# A two-helix minibinder against a bacterial DUF222 domain-containing protein

Target sequence: MPDHDPDHREQTPPTMSRRTRQALEQLERDVLEARRLGNAVAGHPHIDRRVFELTKIAVARIDRNPSLVQAGLDNIERWTRQKGGYVPLCHAEWKALIEERPWPELRTLLLQDNDEGQRLRSSHPSSGPEFVTEKERATIHAMIPSEWRPK

Starting binder: MSREERRRLRARYLALAEALDAQHDKLLAVIETGFPEEVRERLRKRLGRAFQEIAEELLRGYRAAS

The two are predicted to dock like this:
Amino acid sequence: MPDHDPDHREQTPPTMSRRTRQALEQLERDVLEARRLGNAVAGHPHIDRRVFELTKIAVARIDRNPSLVQAGLDNIERWTRQKGGYVPLCHAEWKALIEERPWPELRTLLLQDNDEGQRLRSSHPSSGPEFVTEKERATIHAMIPSEWRPK
Amino acid sequence: MSREERRRLRARYLALAEALDAQHDKLLAVIETGFPEEVRERLRKRLGRAFQEIAEELLRGYRAAS
């Protein structure tokens, strides 16, 4: 048996067993196969349109008060703590964007009317009532019902 | 590598990142409901560290394909 520093061994996370790592590797294979088989399936256009309209409302608030961008970083930090230090790729991307780019550039990225804009909007950390009120959210959901389709 | 191959590789890394986050959330829920409070913070941090190691590898691959 190899001789290990007990303090280092005790710091090794016991919650990530070999069995868990093997399960994640299997999940990777399964997701890749599922993506290959299903990537042509049409999305839910009403959800994407709702997110776009809600994003426009948030953008208008940030235009009037650019310090609200910091609340998005605060959200990422809070979610990271809730996850024990794990930062999903989408949040790592947004953190870098917010830290490295001025608001006009972020605004342009968020308002792109294309697949990349849709992808970025779906994970935008500027969420919550300081960005879009409950009444505004309800109004957008009512205007874009689940049967909504683009022209 | 062609632009088409890069685009497919990016999509693969994004799909893996979504799956990783979903699996993390499932395991976090087990911690929150299946363990005494006195150990939950320690377990959350150990889970987060393990997933973050995988996440950083995925991020490097995603950036290289971008």

Every structure and outcome here is a computed prediction of the interface, and none is a laboratory measurement.

## Gly48Ala

Gly48, in the binder's second helix, lies loosely against the target's Lys83 and the Gly84, Gly85 and Tyr86 loop that follows. Alanine gives a predicted loss, and the starting binder remains the working design.

Ala48 packs against the loop, but the pose shifts, costing the salt bridge from binder Glu18 to target Arg35 and the hydrogen bond from binder Asp21 to the Tyr86 backbone. There may be too little room here even for a methyl group.

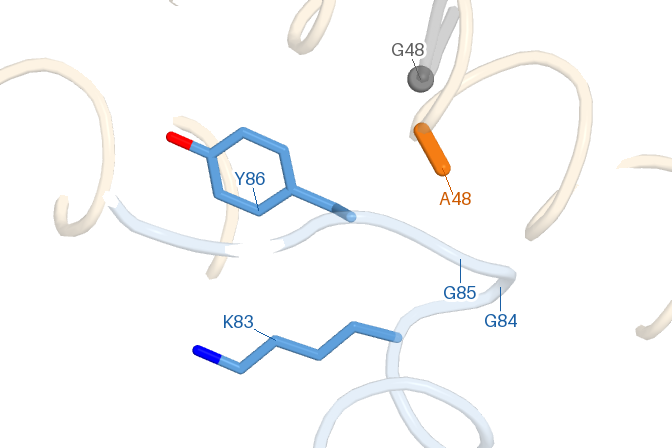
Gly48Ala beside target Lys83, Gly84, Gly85 and Tyr86, with the old side chain gray, the new one orange and target residues blue. Throughout, dashed lines are the polar contacts of just the one model drawn; some don't hold up in repeat predictions, and the text doesn't count them.

## Asp21Ile/Ala50Ile

Asp21, in the first helix, forms a salt bridge with target Lys83, has that backbone hydrogen bond to Tyr86 and rests on Pro88. Ala50, in the second, has no consistent target contact. By the model, this variant is far less likely to bind, and it is dropped.

No reliable pose emerges. Isoleucine cannot supply the aspartate's charge, a plausible cause, although Ala50Ile may share the blame.

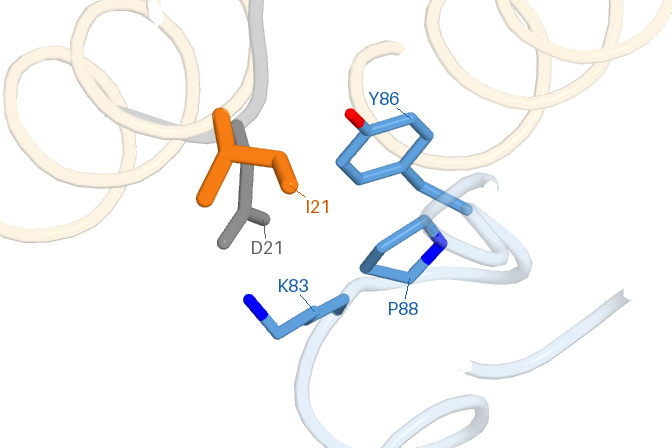
Asp21Ile overlaid on the earlier pose, with target Lys83, Tyr86 and Pro88.

## Leu16Thr/Phe51Met

Leu16, in the first helix, leans on target Glu28, while Phe51, in the second, sits against target Leu24 and Tyr86. The pair is far inferior by the score and is not kept.

The model cannot place this binder with confidence. Threonine is smaller than leucine and a poorer helix former, and methionine gives up an aromatic ring; either could weaken the packing.

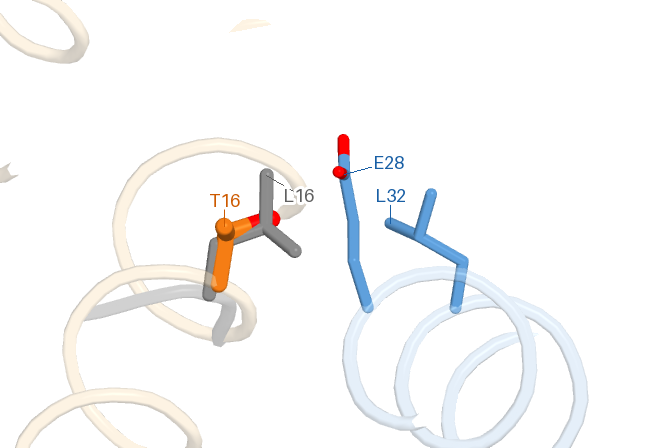
Leu16Thr overlaid on the earlier pose, with target Glu28 and Leu32.

## Phe51Tyr

This replacement adds a hydroxyl to the binder ring that touches target Leu24 and Tyr86. The result is a predicted gain, and the variant becomes the working design.

The pose shifts, with Tyr51 staying on Tyr86 but leaving Leu24. Binder Ala15 and Ala19 also come away from target Arg35 and Val31, respectively. No new hydrogen bond appears, so the contacts do not explain the gain.

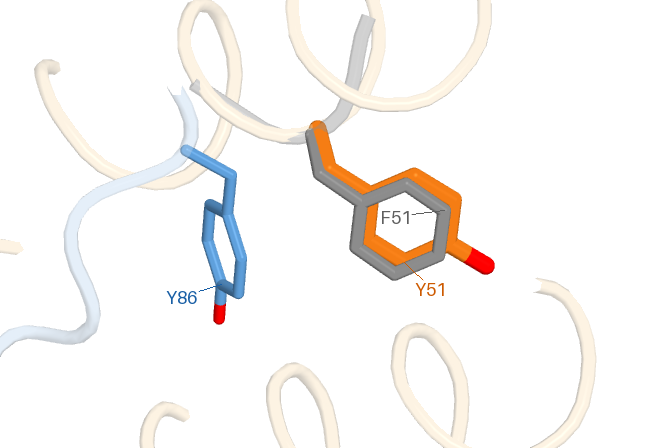
Phe51Tyr beside target Tyr86, with the old binder laid onto the new pose.

## Gln52Asn

Gln52, in the second helix, packs against target Tyr86 and Val87 and hydrogen-bonds to the Val87 backbone. With asparagine, the binder is expected to be much weaker, so glutamine stays.

The docking becomes uncertain. Asparagine has the same amide on a side chain one carbon shorter, which may not reach the loop as this binder sits.

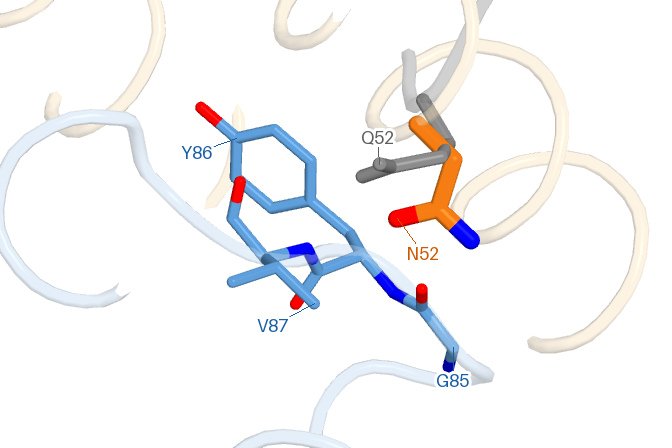
Gln52Asn overlaid on the earlier pose, with target Gly85, Tyr86 and Val87.

## Leu59Phe/Tyr62Phe

Near the end of the second helix, Leu59 only grazes target Leu89 and Ala92, while Tyr62 rests on Leu89 and hydrogen-bonds to Glu93. The model finds this variant more likely to bind, and both replacements are carried forward.

Phe59 now lies on Ala92 and Glu93, and Phe62 on Leu89 and Glu93. Salt bridges form from binder Arg10 to target Glu116 and from binder Arg63 to target Glu100, although Arg10 also comes near the like-charged Arg119. Fuller coverage of this target helix probably outweighs the lost hydrogen bond, but neither ring can be credited alone.

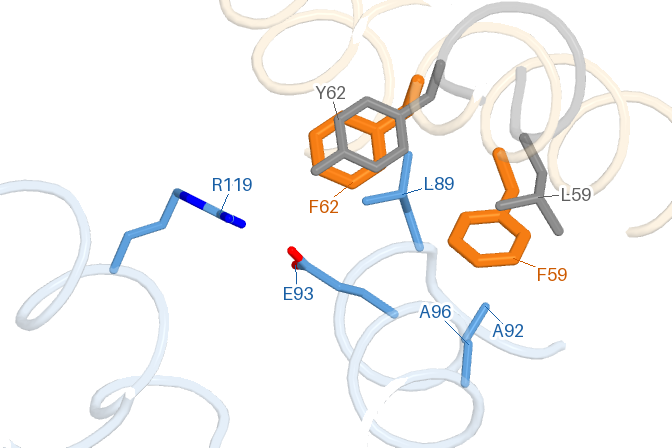
Leu59Phe/Tyr62Phe with target Leu89, Ala92, Glu93, Ala96 and Arg119.

## Arg12Asn/Leu16Phe/Ala55Leu

In the first helix, Arg12 forms a salt bridge with target Glu28, and Leu16 touches target Leu27 and Glu28. Ala55, in the second, sits against target Tyr86. A large predicted loss follows, leaving the working design unchanged.

No dependable complex is found. The variant removes a charge pair and enlarges two packed side chains, so lost attraction and crowding are both possible.

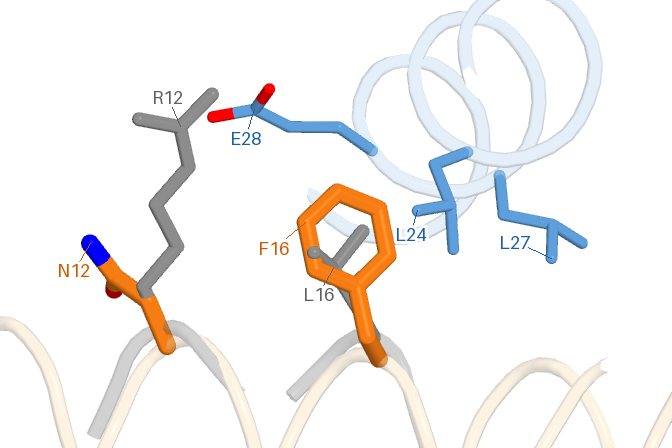
Arg12Asn/Leu16Phe overlaid on the earlier pose, with target Leu24, Leu27 and Glu28.

## Gln52Asn, with Phe59 and Phe62 in place

In the current background, binder Gln52 touches target Val87 and hydrogen-bonds to its backbone. Shortening it makes binding far less likely by the model, and the variant is discarded.

Once more there is no trustworthy pose. The added phenylalanines apparently do not compensate for the shorter reach.

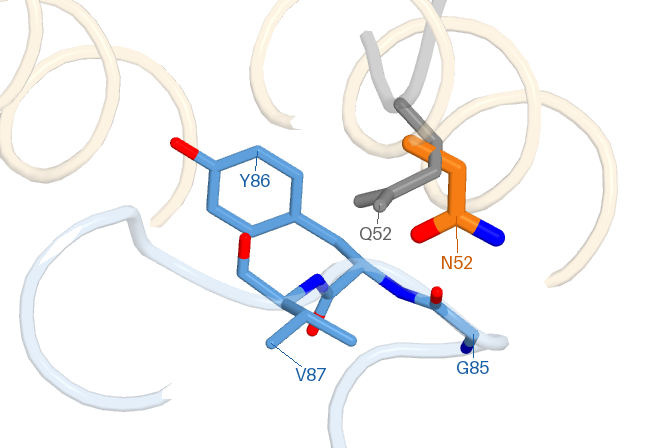
Gln52Asn overlaid on the earlier pose, with target Gly85, Tyr86 and Val87.

## Arg44Gln

Arg44, early in the second helix, merely brushes target Gln82, Lys83 and Gly84. Glutamine is far inferior by the score, and arginine is retained.

The binder has no well-defined placement, which such light contacts hardly explain. These target residues lie where a helix ends, and the exposed carbonyls there may favor a nearby positive charge.

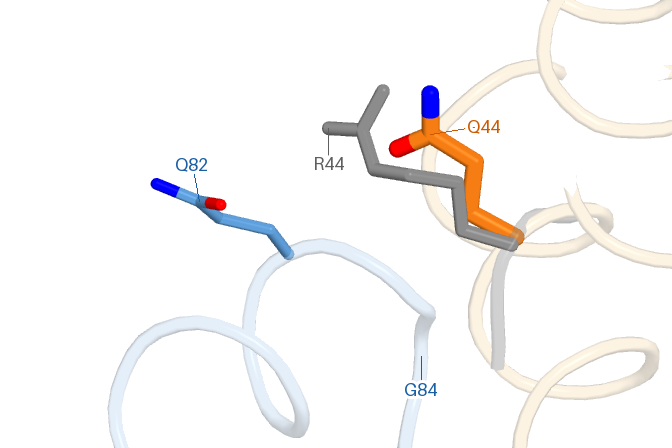
Arg44Gln overlaid on the earlier pose, with target Gln82 and Gly84.

## Arg12Glu

Here the charge is reversed on binder Arg12, the salt-bridge partner of target Glu28. The variant is expected to be a much weaker binder and is set aside.

No convincing pose remains, probably because two carboxylates now face each other. This also makes the missing arginine a reasonable suspect in Arg12Asn/Leu16Phe/Ala55Leu.

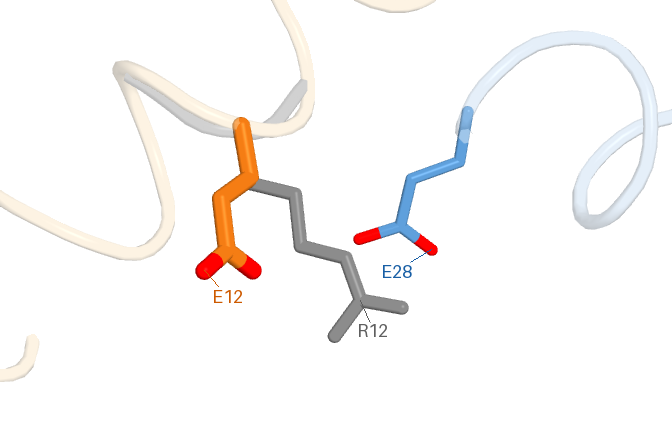
Arg12Glu overlaid on the earlier pose, with target Glu28.

## His24Phe

His24, in the first helix, packs against target Lys83 and Tyr86. Phenylalanine is superior by the score and joins the working design.

Phe24 keeps both partners. Binder Asp21 trades its Lys83 salt bridge and its backbone hydrogen bond for a different hydrogen bond to Tyr86, and binder Leu28 leaves Lys83. A larger, less polar ring probably suits the tyrosine and the lysine's hydrocarbon stem. The Asp21 salt bridge is evidently dispensable in this setting.

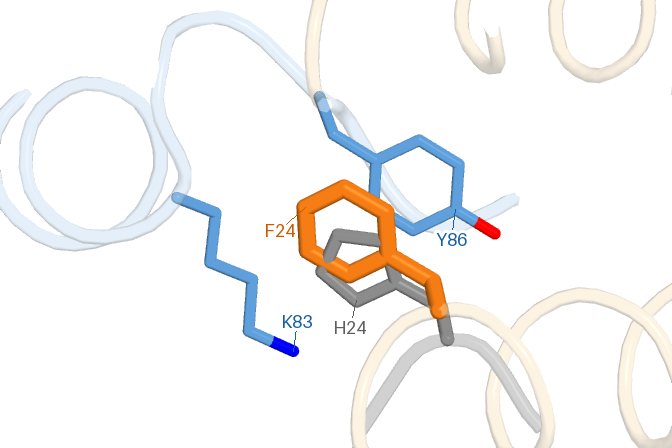
His24Phe with target Lys83 and Tyr86.

## Leu14Ile/Leu27Arg/Gln52Asn

In the binder's first helix, Leu14 rests on target Arg119, and Leu27 has no regular target partner. Gln52 packs on target Tyr86 and Val87 and hydrogen-bonds to the Val87 backbone. Together the replacements bring a predicted gain, and all three are adopted.

Ile14 stays on Arg119, and Arg27 makes no lasting contact. Asn52 touches Tyr86 and hydrogen-bonds to the backbones of both Gly85 and Val87. Binder Leu16 and Leu20 pick up the target's Leu27, and binder Glu53 pairs with target Arg19, while a few other packing contacts lapse.

Asparagine alone gave large predicted losses twice, so its effect seems to depend on context. Phe24 or the accompanying replacements may let the shorter amide reach the loop, but their contributions cannot be separated.

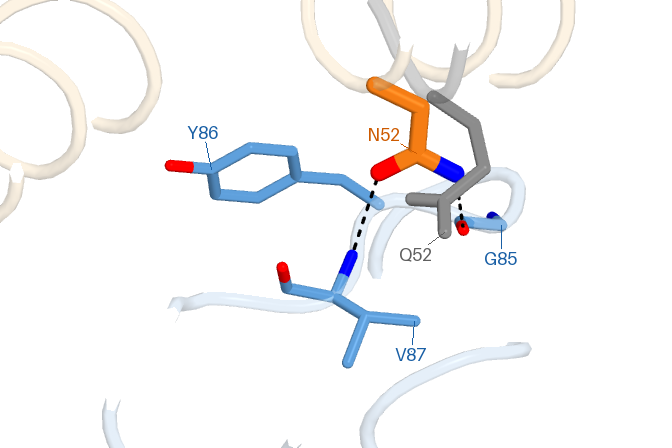
Gln52Asn with target Gly85, Tyr86 and Val87.

## Asn52Arg

Binder Asn52 holds the target loop through the Gly85 and Val87 backbones and touches Tyr86. Arginine leaves the predicted binding about the same, and the working design keeps asparagine.

Arg52 finds no stable partner. Binder Glu53 exchanges its Arg19 salt bridge for hydrogen bonds to target Ser17, and binder Asp21 regains Pro88. These contacts may compensate; in this background, at least, the hydrogen bonds from position 52 are not essential.

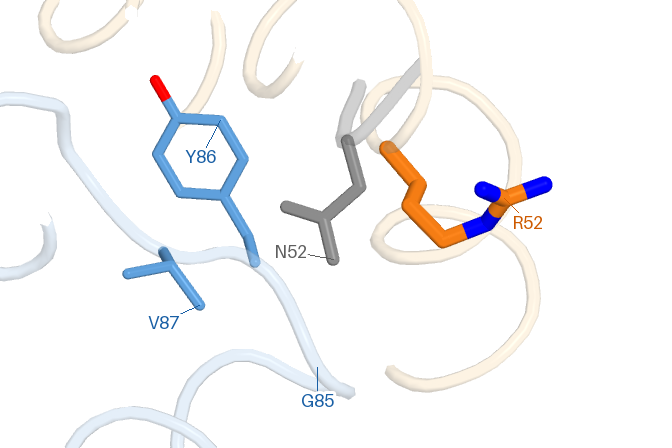
Asn52Arg with target Gly85, Tyr86 and Val87.

## Gln23Asn

Gln23, in the first helix, makes only glancing contact with target Leu27 and Asp30. The shorter amide is inferior by the score and is not taken up.

Asn23 packs on Leu27, but binder Ile54 loses target Ala23. That loss, or asparagine's lower helix propensity, may outweigh the closer local contact.

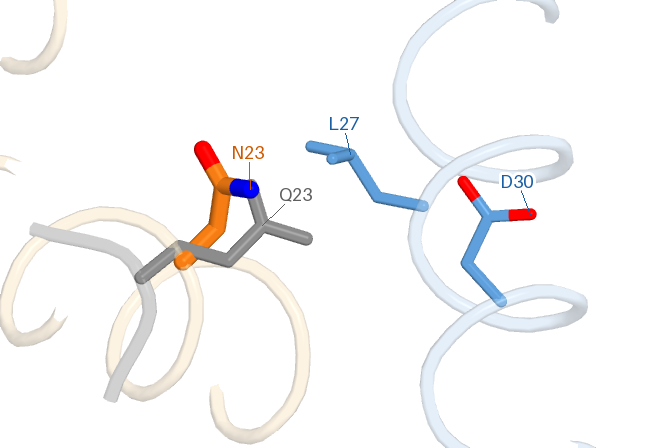
Gln23Asn with target Leu27 and Asp30.

## Asn52Pro

Proline replaces the binder asparagine that touches target Tyr86 and bonds to the Gly85 and Val87 backbones. The model predicts a large loss, so Asn52 remains.

The pose is unresolved. Since arginine is tolerated without those contacts, the likelier cause is distortion of the second helix by proline, which lacks a backbone NH.

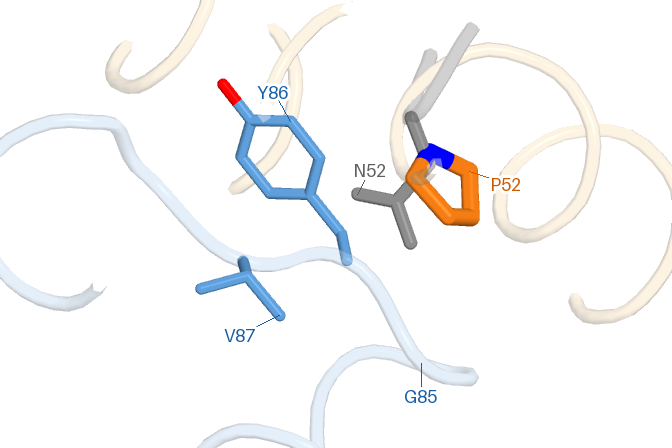
Asn52Pro overlaid on the earlier pose, with target Gly85, Tyr86 and Val87.

## Glu53Asp

Glu53, in the second helix, forms a salt bridge with target Arg19 and a hydrogen bond with Thr20. The variant is about as likely to bind, by the model, and the working design stands.

Asp53 only skims those residues, while binder Ala55 settles onto target Tyr86. The glutamate's polar contacts may be worth little because they compete with water.

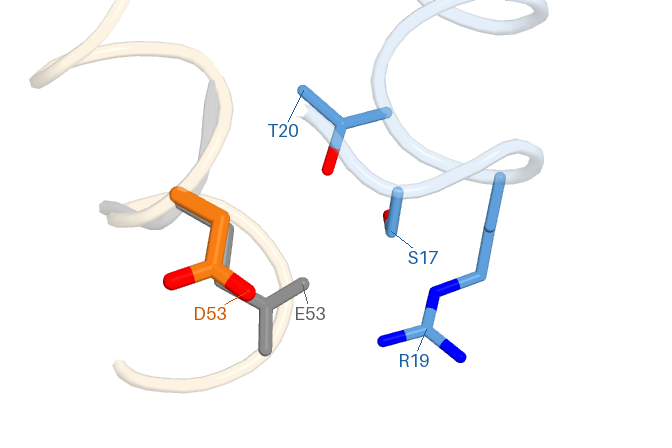
Glu53Asp with target Ser17, Arg19 and Thr20.

## Arg44Gly/Ala55Met/Arg63Gln

Along the second helix, Arg44 lightly touches target Gln82, Lys83 and Gly84, Ala55 grazes Tyr86 and Val87, and Arg63 pairs with Glu100. This combination is expected to bind much more weakly, and none of it is kept.

The model settles on no credible arrangement. Given Arg44Gln, losing the charge at 44 could be enough, but crowding at 55 and the missing Glu100 salt bridge may contribute.

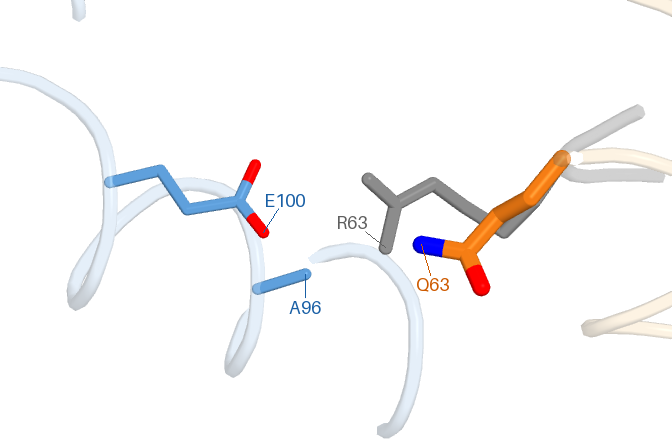
Arg63Gln overlaid on the earlier pose, with target Ala96 and Glu100.

## Lys45Val

Lys45, in the second helix, just reaches target Gly84. The score is essentially unchanged with valine, and lysine stays.

Val45 touches Gly84 equally lightly, and binder Leu20 loses its packing on Tyr86. This position seems peripheral, with no need for a charge.

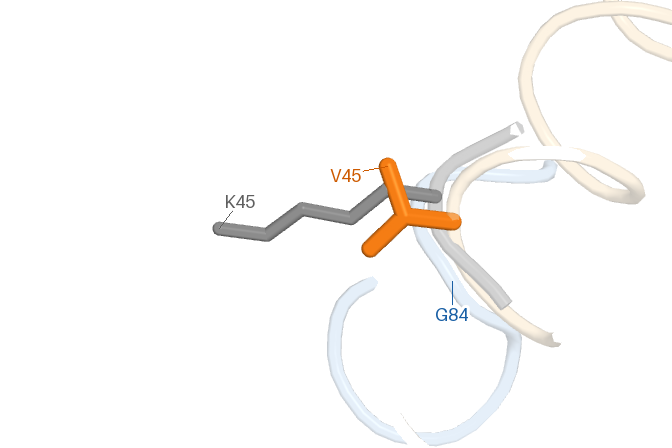
Lys45Val with target Gly84.

## Arg44Lys

Binder Arg44, at the fringe of target Gln82, Lys83 and Gly84, is exchanged for another basic residue. There is no real predicted gain or loss, so the working design is retained.

Lys44 hydrogen-bonds to the Gln82 backbone. Both variants lacking a positive residue here fare far worse in the model, which suggests that the charge matters more than the side chain carrying it.

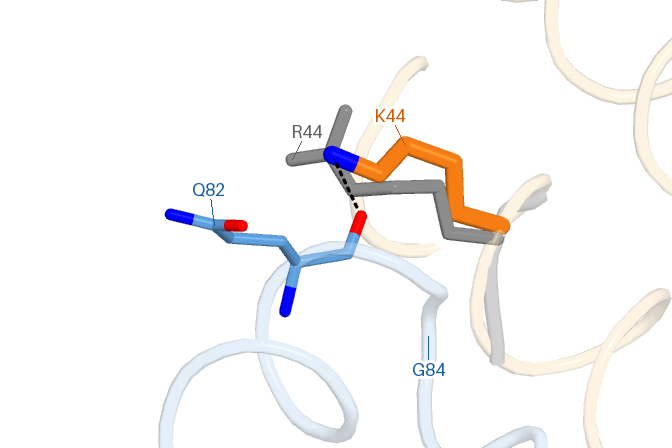
Arg44Lys with target Gln82 and Gly84.

## The final design

The best design carries Leu14Ile/His24Phe/Leu27Arg/Phe51Tyr/Gln52Asn/Leu59Phe/Tyr62Phe. It is far superior to the starting binder by the score, and its interface is predicted with confidence.

Final sequence: MSREERRRLRARYIALAEALDAQFDKRLAVIETGFPEEVRERLRKRLGRAYNEIAEELFRGFRAAS

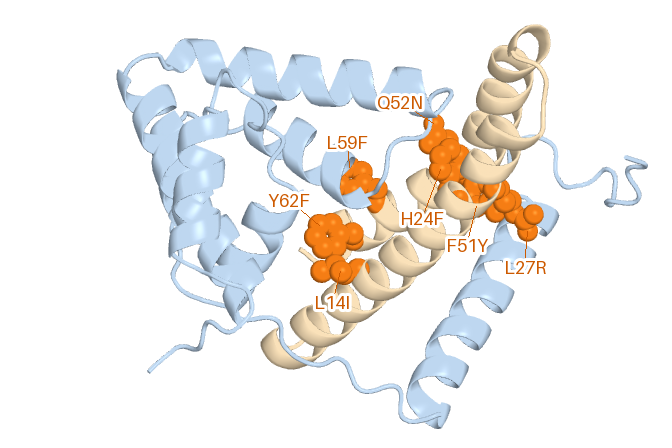
The final complex, with the target pale blue, the binder pale orange and side chains that differ from the start as orange spheres.

## What this target wants from a binder

The predictions favor aromatic packing around target Tyr86, with phenylalanine at binder position 24 and tyrosine at 51, supported by Leu20 and a hydrogen bond from Asp21. They also favor phenylalanines at 59 and 62, tested only together, over target Leu89, Ala92 and Glu93. Binder Leu16, Ile54 and Leu58 add nonpolar cover along the target helix bearing Ala23, Leu24 and Leu27.

Positive charge is favored at binder position 12, opposite Glu28, and at 44, where arginine or lysine serves. Binder Arg10, Asp25 and Arg63 form further salt bridges, although none is tested alone. Asparagine at 52 can bond to the loop backbone, but only in a suitable background, while positions 45 and 53 tolerate the replacements tried.

The predictions argue against an acid at 12, a neutral residue at 44, proline at 52, asparagine at 23 and even alanine in place of Gly48. Larger side chains at 55 are also suspect, though they appear only alongside other replacements.